Student: The target is a BrnT family toxin from Pseudomonadota, and the binder is a nanobody, numbered sequentially along its chain.

Target: MLFEWDEHKNRINQAKHGIDFELASLVFLDPDLLSELDHRYTYLEERWKTTGLVEDGLICVGHTVENDDDEENIRLITARAASSNEARRYRINRGNERGIACVKIS

Starting nanobody: QLQLVESGGGLVQAGGSMRLSCAASGFKGIMPMGWHRQAPGKQRELVAKILSKYTDYDDSVKGRFTISRDNTKNTVYLQMNSLKVEDTAVYYCAAYIWIDGRLSAYWGQGTQVTVSS

Predicted complex (target, then binder):
């Protein structure tokens, strides 16, 4: 799994939200992360919102995923503090499901 | 193809030190990685995790264990100091991957760490 982003967008996001994309990528270390398809983009691209705990705060990361040479590439697009509704869904999901699944080795 | 090969386990006296290694191959870039352990009759639990320069530890090992990474060798290490009998477990290397909205892991084969009093 690789993380990538547009460095210009990264600087804008840091200025606007106080979160750079390297820090935002830590959302993918939260075993209780909640990923949801962003249906506003269904006909353009498969876009996801992933909510997770990074340091002391819940953040929401907008991203895409691409398959490149048998590896998934996660492209970070936005990162900001989670909304009240996003935080609520995160907490409900954590109460219902936990843990890291095992990936088959082919 | 992703492969994880652990080494460094064995028998050690309480209070001693041991270093585990996990050699990773078959992927590009910097993957999130970690160490987990499973003691007899218990669930596998997180010990430490690392992404780039960021590290995090289970409270039971803070100050005693250190996770580090050598990106040039694609190898993750777990330095274990001040070992206790309760640290006895099979230690597993993990490389974390996000698939279809869920966090998943590739697991190594595990290496036994036995701490005797």
């Amino acid at each position: 799994m690789l993380f990538e982003w547009d460095e210009h967008k990264n600087r804008i996001n840091q200025a606007k939200h106080g979160i750079d994309f390297e820090l935002a990528s830590l959302v993918f270390l939260d075993p209780d992360l909640l990923s949801e398809l962003d249906h506003r983009y269904t006909y353009l691209e498969e876009r996801w919102k992933t909510t997770g705990l990074v340091e002391d705060g819940l953040i929401c990361v907008g991203h895409t995923v691409e398959n490149d040479d048998d590896e998934e590439n996660i492209r970070l697009i936005t990162a900001r503090a989670a909304s009240s509704n996003e935080a609520r869904r995160y907490r409900i999901n954590r109460g219902n499901e936990r843990g890291i699944a095992c990936v088959k080795i082919s | 193809q992703l492969q994880l090969v652990e080494s460094g386990g064995g028998l050690v006296q309480a209070g001693g030190s041991m270093r585990l290694s996990c050699a990773a191959s078959g992927f590009k870039g910097i993957m999130p990685m970690g160490w987990h352990r499973q003691a007899p009759g218990k669930q596998r639990e997180l010990v430490a995790k690392i992404l780039s320069k960021y590290t995090d530890y289970d409270d039971s090992v803070k100050g005693r264990f250190t996770i580090s990474r050598d990106n040039t060798k694609n190898t993750v290490y777990l330095q274990m100091n001040s070992l206790k009998v309760e640290d006895t477990a099979v230690y597993y290397c993990a490389a974390y991957i996000w698939i279809d909205g869920r966090l998943s892991a590739y697991w190594g084969q595990g290496t036994q760490v036995t701490v005797s009093s």

What is the site like?

Tutor: It is largely hydrophobic, spanning a target helix that carries Phe28 and Leu29 and nearby strands and loops, with acidic residues such as Glu22. All structures and binding effects discussed here are computed, not measured. Each trial is compared with the baseline, the best design so far.

Student: The first trial puts phenylalanine in place of Trp98 in the binder's CDR3. The tryptophan hydrogen-bonds to target Ser35 and nestles among residues including Phe28, Leu33, Trp48 and Val65. Is this mutation expected to increase affinity?

Tutor: No; a decrease is expected. The variant has no reliable pose, but the smaller ring cannot make that hydrogen bond and probably fills the space less well.

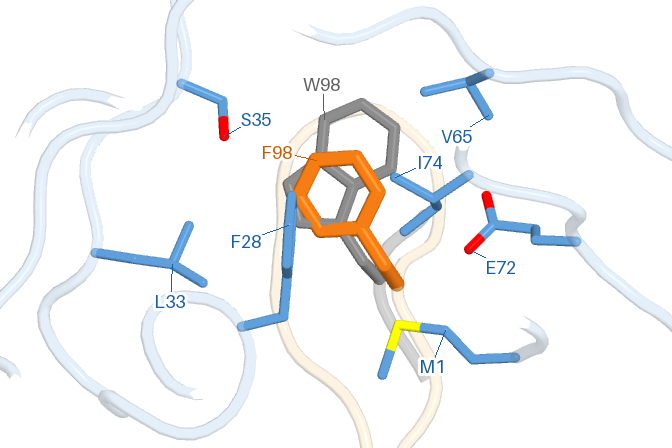
Phenylalanine (orange) in place of binder Trp98 (gray), with target residues in blue, including Phe28, Leu33 and Ser35. Only one of the repeated predictions is pictured each time, with dashes for its possible hydrogen bonds; a bond that most other predictions lack is treated as absent in the text.

Student: Binder Ile99, in CDR3, only grazes target Glu72 and Val103. What's the binding outcome of valine in its place?

Tutor: No meaningful shift is predicted, so isoleucine stays. Valine still brushes Glu72. Binder Lys28 loses its salt bridge to target Asp69, and binder Ser104 its contact with target Ala101, apparently at little cost.

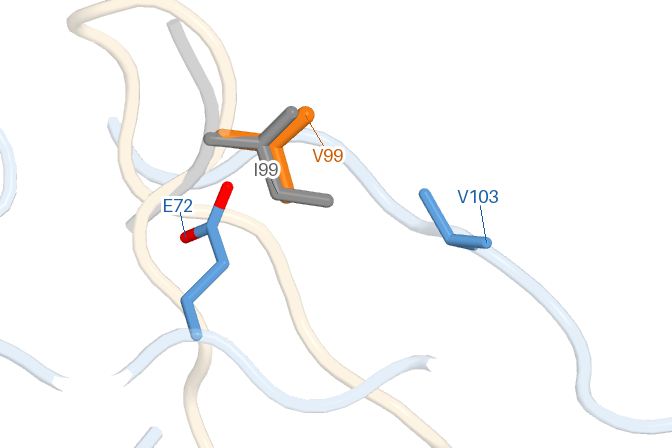
Valine in place of binder Ile99, with target Glu72 and Val103.

Student: Binder Tyr96, also in CDR3, rests against target Leu29 and Ile100. Would a variant with tryptophan in its place be expected to bind less well than the baseline?

Tutor: Yes, weaker binding is predicted. The new contacts are uncertain, though the larger ring may not fit where tyrosine does.

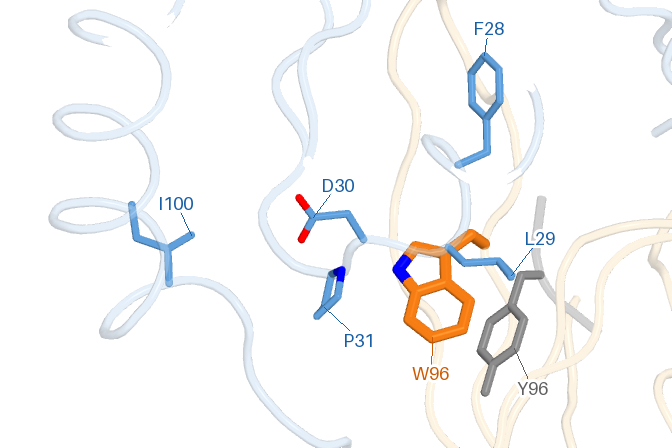
Tryptophan in place of binder Tyr96, with target Phe28, Leu29 and Ile100.

Student: Would glutamate in place of Asp100, a CDR3 residue that skims target Trp48, hurt the binder's grip?

Tutor: No, predicted binding holds steady, and aspartate stays. Glutamate keeps the charge and the glancing contact, so its extra length seems to matter little.

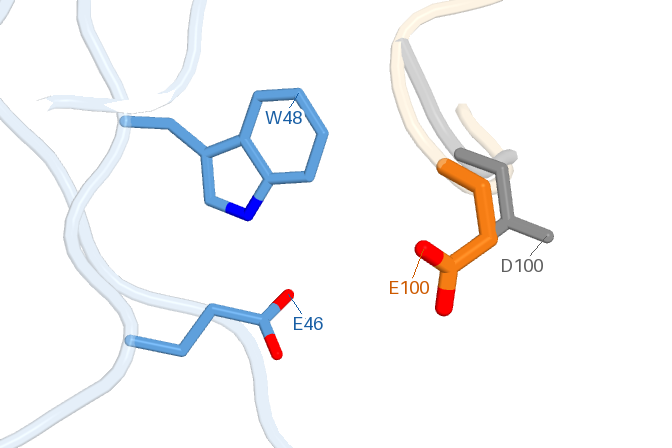
Glutamate in place of binder Asp100, with target Glu46 and Trp48.

Student: In CDR2, Tyr54 lies against target Glu22, Leu23 and Leu26. What does arginine in its place do to affinity?

Tutor: It lowers the predicted affinity, and no dependable pose emerges. Arginine could in principle pair with the glutamate, but the leucines probably suit an aromatic ring better.

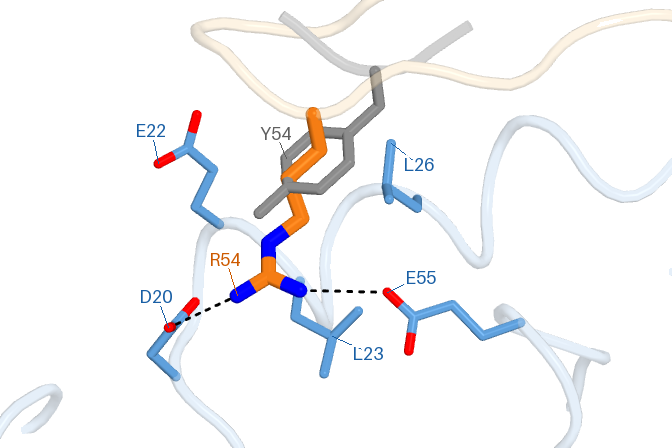
Arginine in place of binder Tyr54, with target Glu22, Leu23 and Leu26.

Student: Is valine in place of binder Tyr96, the ring against target Leu29 and Ile100, expected to increase affinity?

Tutor: No; a decrease is expected. The variant cannot be placed with confidence, but valine may be too short to reach those residues.

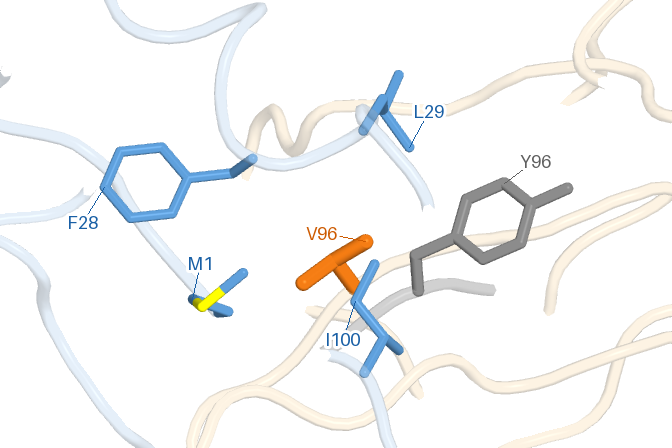
Valine in place of binder Tyr96, with target Phe28, Leu29 and Ile100.

Student: Lys49 in CDR2 leans on target Leu29 and hydrogen-bonds to its backbone. What's the binding outcome of alanine in its place?

Tutor: A predicted reduction. The geometry is unresolved, but a methyl group cannot supply lysine's reach or hydrogen bond, which may account for it.

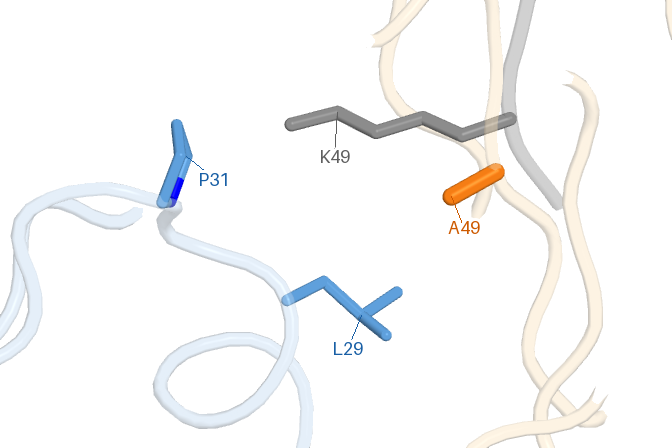
Alanine in place of binder Lys49, with target Leu29 and Pro31.

Student: With tryptophan in place of that same Lys49, beside target Leu29, would the variant be expected to bind less well than the baseline?

Tutor: Yes, weaker binding is predicted, again without a trustworthy pose. Since small and bulky replacements both lose ground, lysine's slender chain and amino group probably matter specifically.

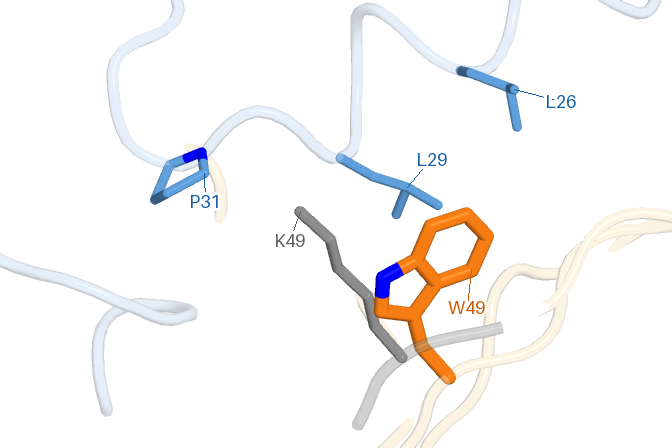
Tryptophan in place of binder Lys49, with target Leu26, Leu29 and Pro31.

Student: Arg102 in CDR3 makes no lasting contact with the target. Would aspartate in its place hurt the grip?

Tutor: Yes, it is predicted to weaken binding greatly. The pose is uncertain, and the contacts don't explain the loss. One possibility is that reversing the charge is unfavorable near an acidic site.

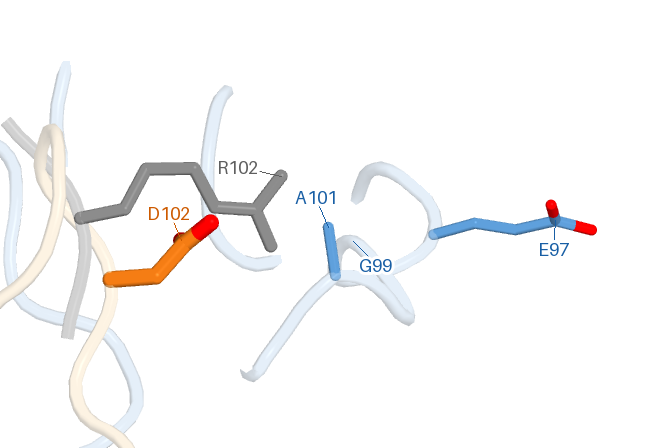
Aspartate in place of binder Arg102, with target Glu97, Gly99 and Ala101.

Student: What does isoleucine in place of binder Tyr96, next to target Leu29 and Ile100, do to affinity?

Tutor: It lowers the computed affinity sharply, leaving no clear pose. Taken with tryptophan and valine, this suggests that hydrophobicity alone cannot replace tyrosine's shape or hydroxyl. The starting design is still the baseline.

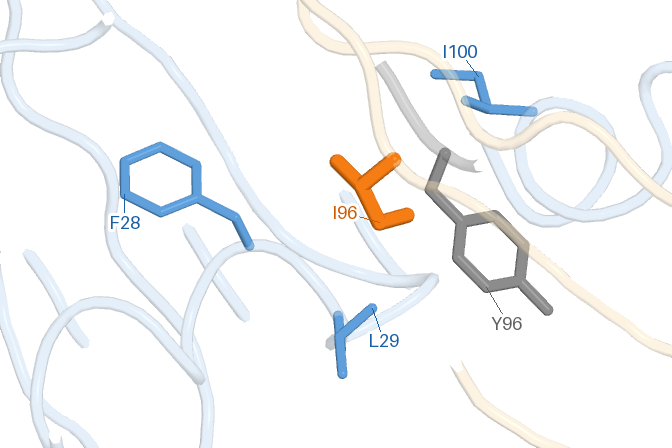
Isoleucine in place of binder Tyr96, with target Phe28, Leu29 and Ile100.

Student: Pro32 in CDR1 touches target Met1, Phe3 and Leu29. Is phenylalanine in its place expected to increase affinity?

Tutor: Yes, an increase is expected, and this becomes the baseline. The pose shifts, with the new ring against target Phe28, Leu29 and Pro31. Binder Met31 and Leu51 also reach target Phe28, and binder Tyr54 gains a hydrogen bond to target Glu22. Meanwhile, binder Lys28 loses its salt bridge to target Asp69, and binder Leu51 leaves target Ser25 and Leu26. Fuller packing around Phe28 plausibly outweighs those losses.

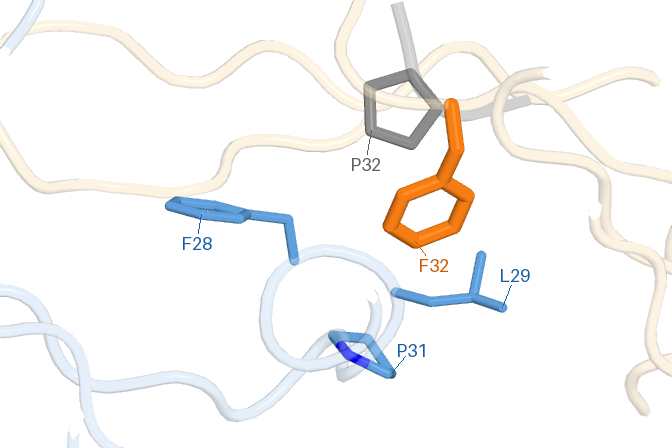
Phenylalanine in place of binder Pro32, with the old binder laid onto the new pose beside target Phe28, Leu29 and Pro31.

Student: In this baseline, binder Ile99 has no consistent target contact. What's the binding outcome of lysine in its place?

Tutor: A large predicted improvement, so Lys99 joins Phe32 in the baseline. Lysine finds no steady partner either, so contacts don't explain the gain. Its charge might complement the acidic site from a distance, or suit an exposed position.

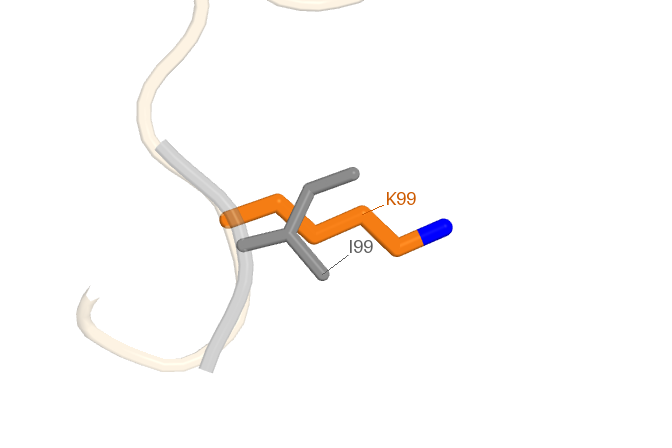
Lysine in place of binder Ile99, with no target residue close enough to be drawn.

Student: Binder Phe32 meets target Phe28, Leu29 and Pro31. With tyrosine in its place, would the variant be expected to bind less well?

Tutor: No, comparable binding is predicted, and phenylalanine stays. Tyrosine keeps Phe28 and Leu29 but loses Pro31. Binder Ile30 gains a backbone hydrogen bond with target Met1, while binder Asp100 comes near the like-charged target Glu46. Either ring seems to provide the main packing.

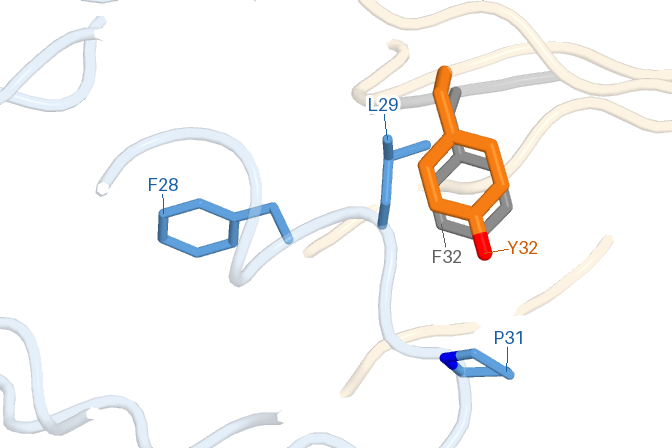
Tyrosine in place of binder Phe32, with target Phe28, Leu29 and Pro31.

Student: Met31 in CDR1 sits against target Met1, Phe3 and Phe28. Would alanine in its place hurt the grip?

Tutor: Yes, modelled binding weakens. Alanine only brushes Met1 and Phe28, so lost hydrophobic packing is a likely cause. Binder Ile30 and Trp98 gain contacts with target Met1, but binder Asp100 approaches target Glu46, and binder Lys28 loses the baseline's salt bridge to target Asp70.

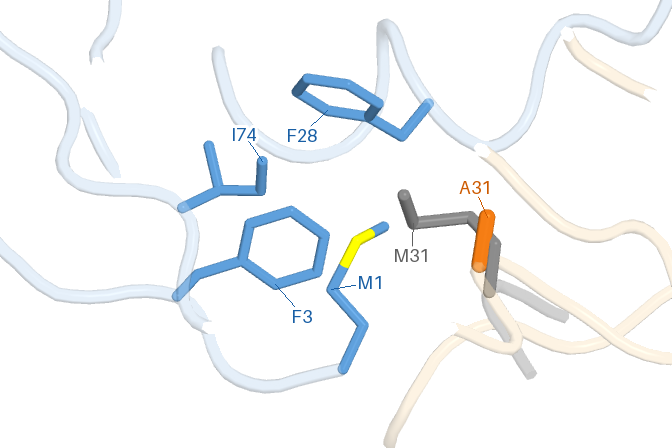
Alanine in place of binder Met31, with target Met1, Phe3 and Phe28.

Student: Ala105 in CDR3 now lightly touches target Ala101 and Val103. What does proline in its place do to affinity?

Tutor: It lowers the predicted affinity greatly, with no reliable pose to inspect. Proline restricts the backbone and removes its amide hydrogen, which may distort this end of CDR3.

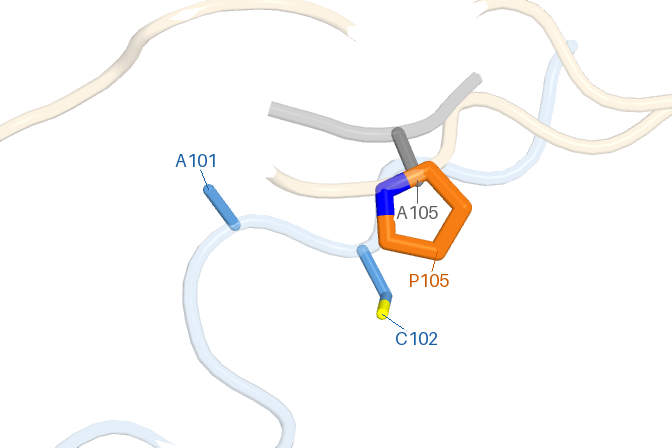
Proline in place of binder Ala105, with the variant laid onto the earlier pose beside target Ala101 and Cys102.

Student: Leu103 in CDR3 presses against target Pro31 and Leu33. Is tryptophan in its place expected to increase affinity?

Tutor: No; a large decrease is expected. Its contacts cannot be established, but the bulky ring may crowd a space that accommodates leucine.

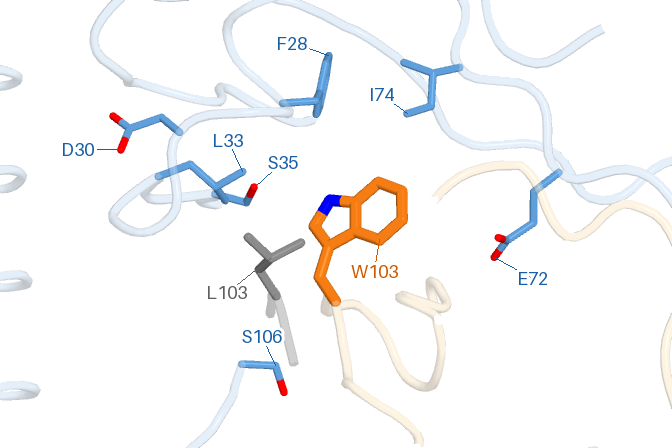
Tryptophan in place of binder Leu103, with target Phe28, Asp30, Leu33 and Ser35.

Student: Which design ranks best overall?

Tutor: The one with phenylalanine in place of Pro32 and lysine in place of Ile99. It is predicted to bind far better than the start, with moderate confidence in the modelled interface.

Final nanobody: QLQLVESGGGLVQAGGSMRLSCAASGFKGIMFMGWHRQAPGKQRELVAKILSKYTDYDDSVKGRFTISRDNTKNTVYLQMNSLKVEDTAVYYCAAYIWKDGRLSAYWGQGTQVTVSS

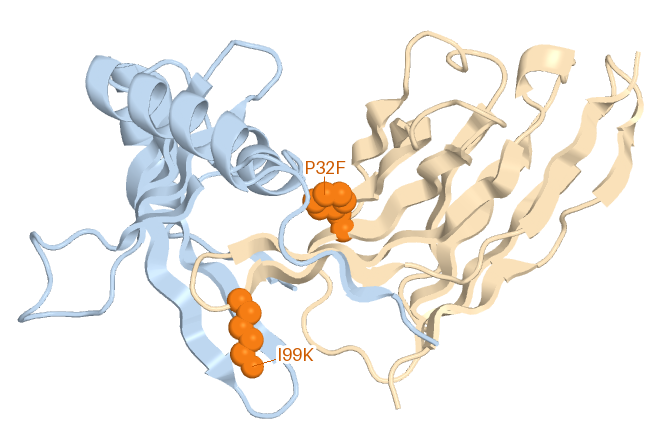
The final complex, with the target pale blue, the binder pale orange, and binder Phe32 and Lys99 as orange spheres.

Student: So what does this target want from a binder?

Tutor: The predictions favor hydrophobic cover around target Phe28 and Leu29, supplied by binder Met31, Leu51 and phenylalanine or tyrosine at position 32. They also favor side chains that combine packing with a hydrogen bond: binder Trp98 to target Ser35, binder Lys49 to the backbone of target Leu29, and binder Tyr54 to target Glu22. Binder Lys28 and Lys53 add modelled salt bridges, though no trial mutates them.

In CDR3, the predictions prefer leucine at 103, tyrosine at 96 (varied only in the starting design), and Lys99 and Arg102, both positively charged and without steady contacts. They argue against shrinking binder Met31 or Trp98, putting tryptophan at 49, 96 or 103, and introducing arginine at 54, aspartate at 102 or proline at 105.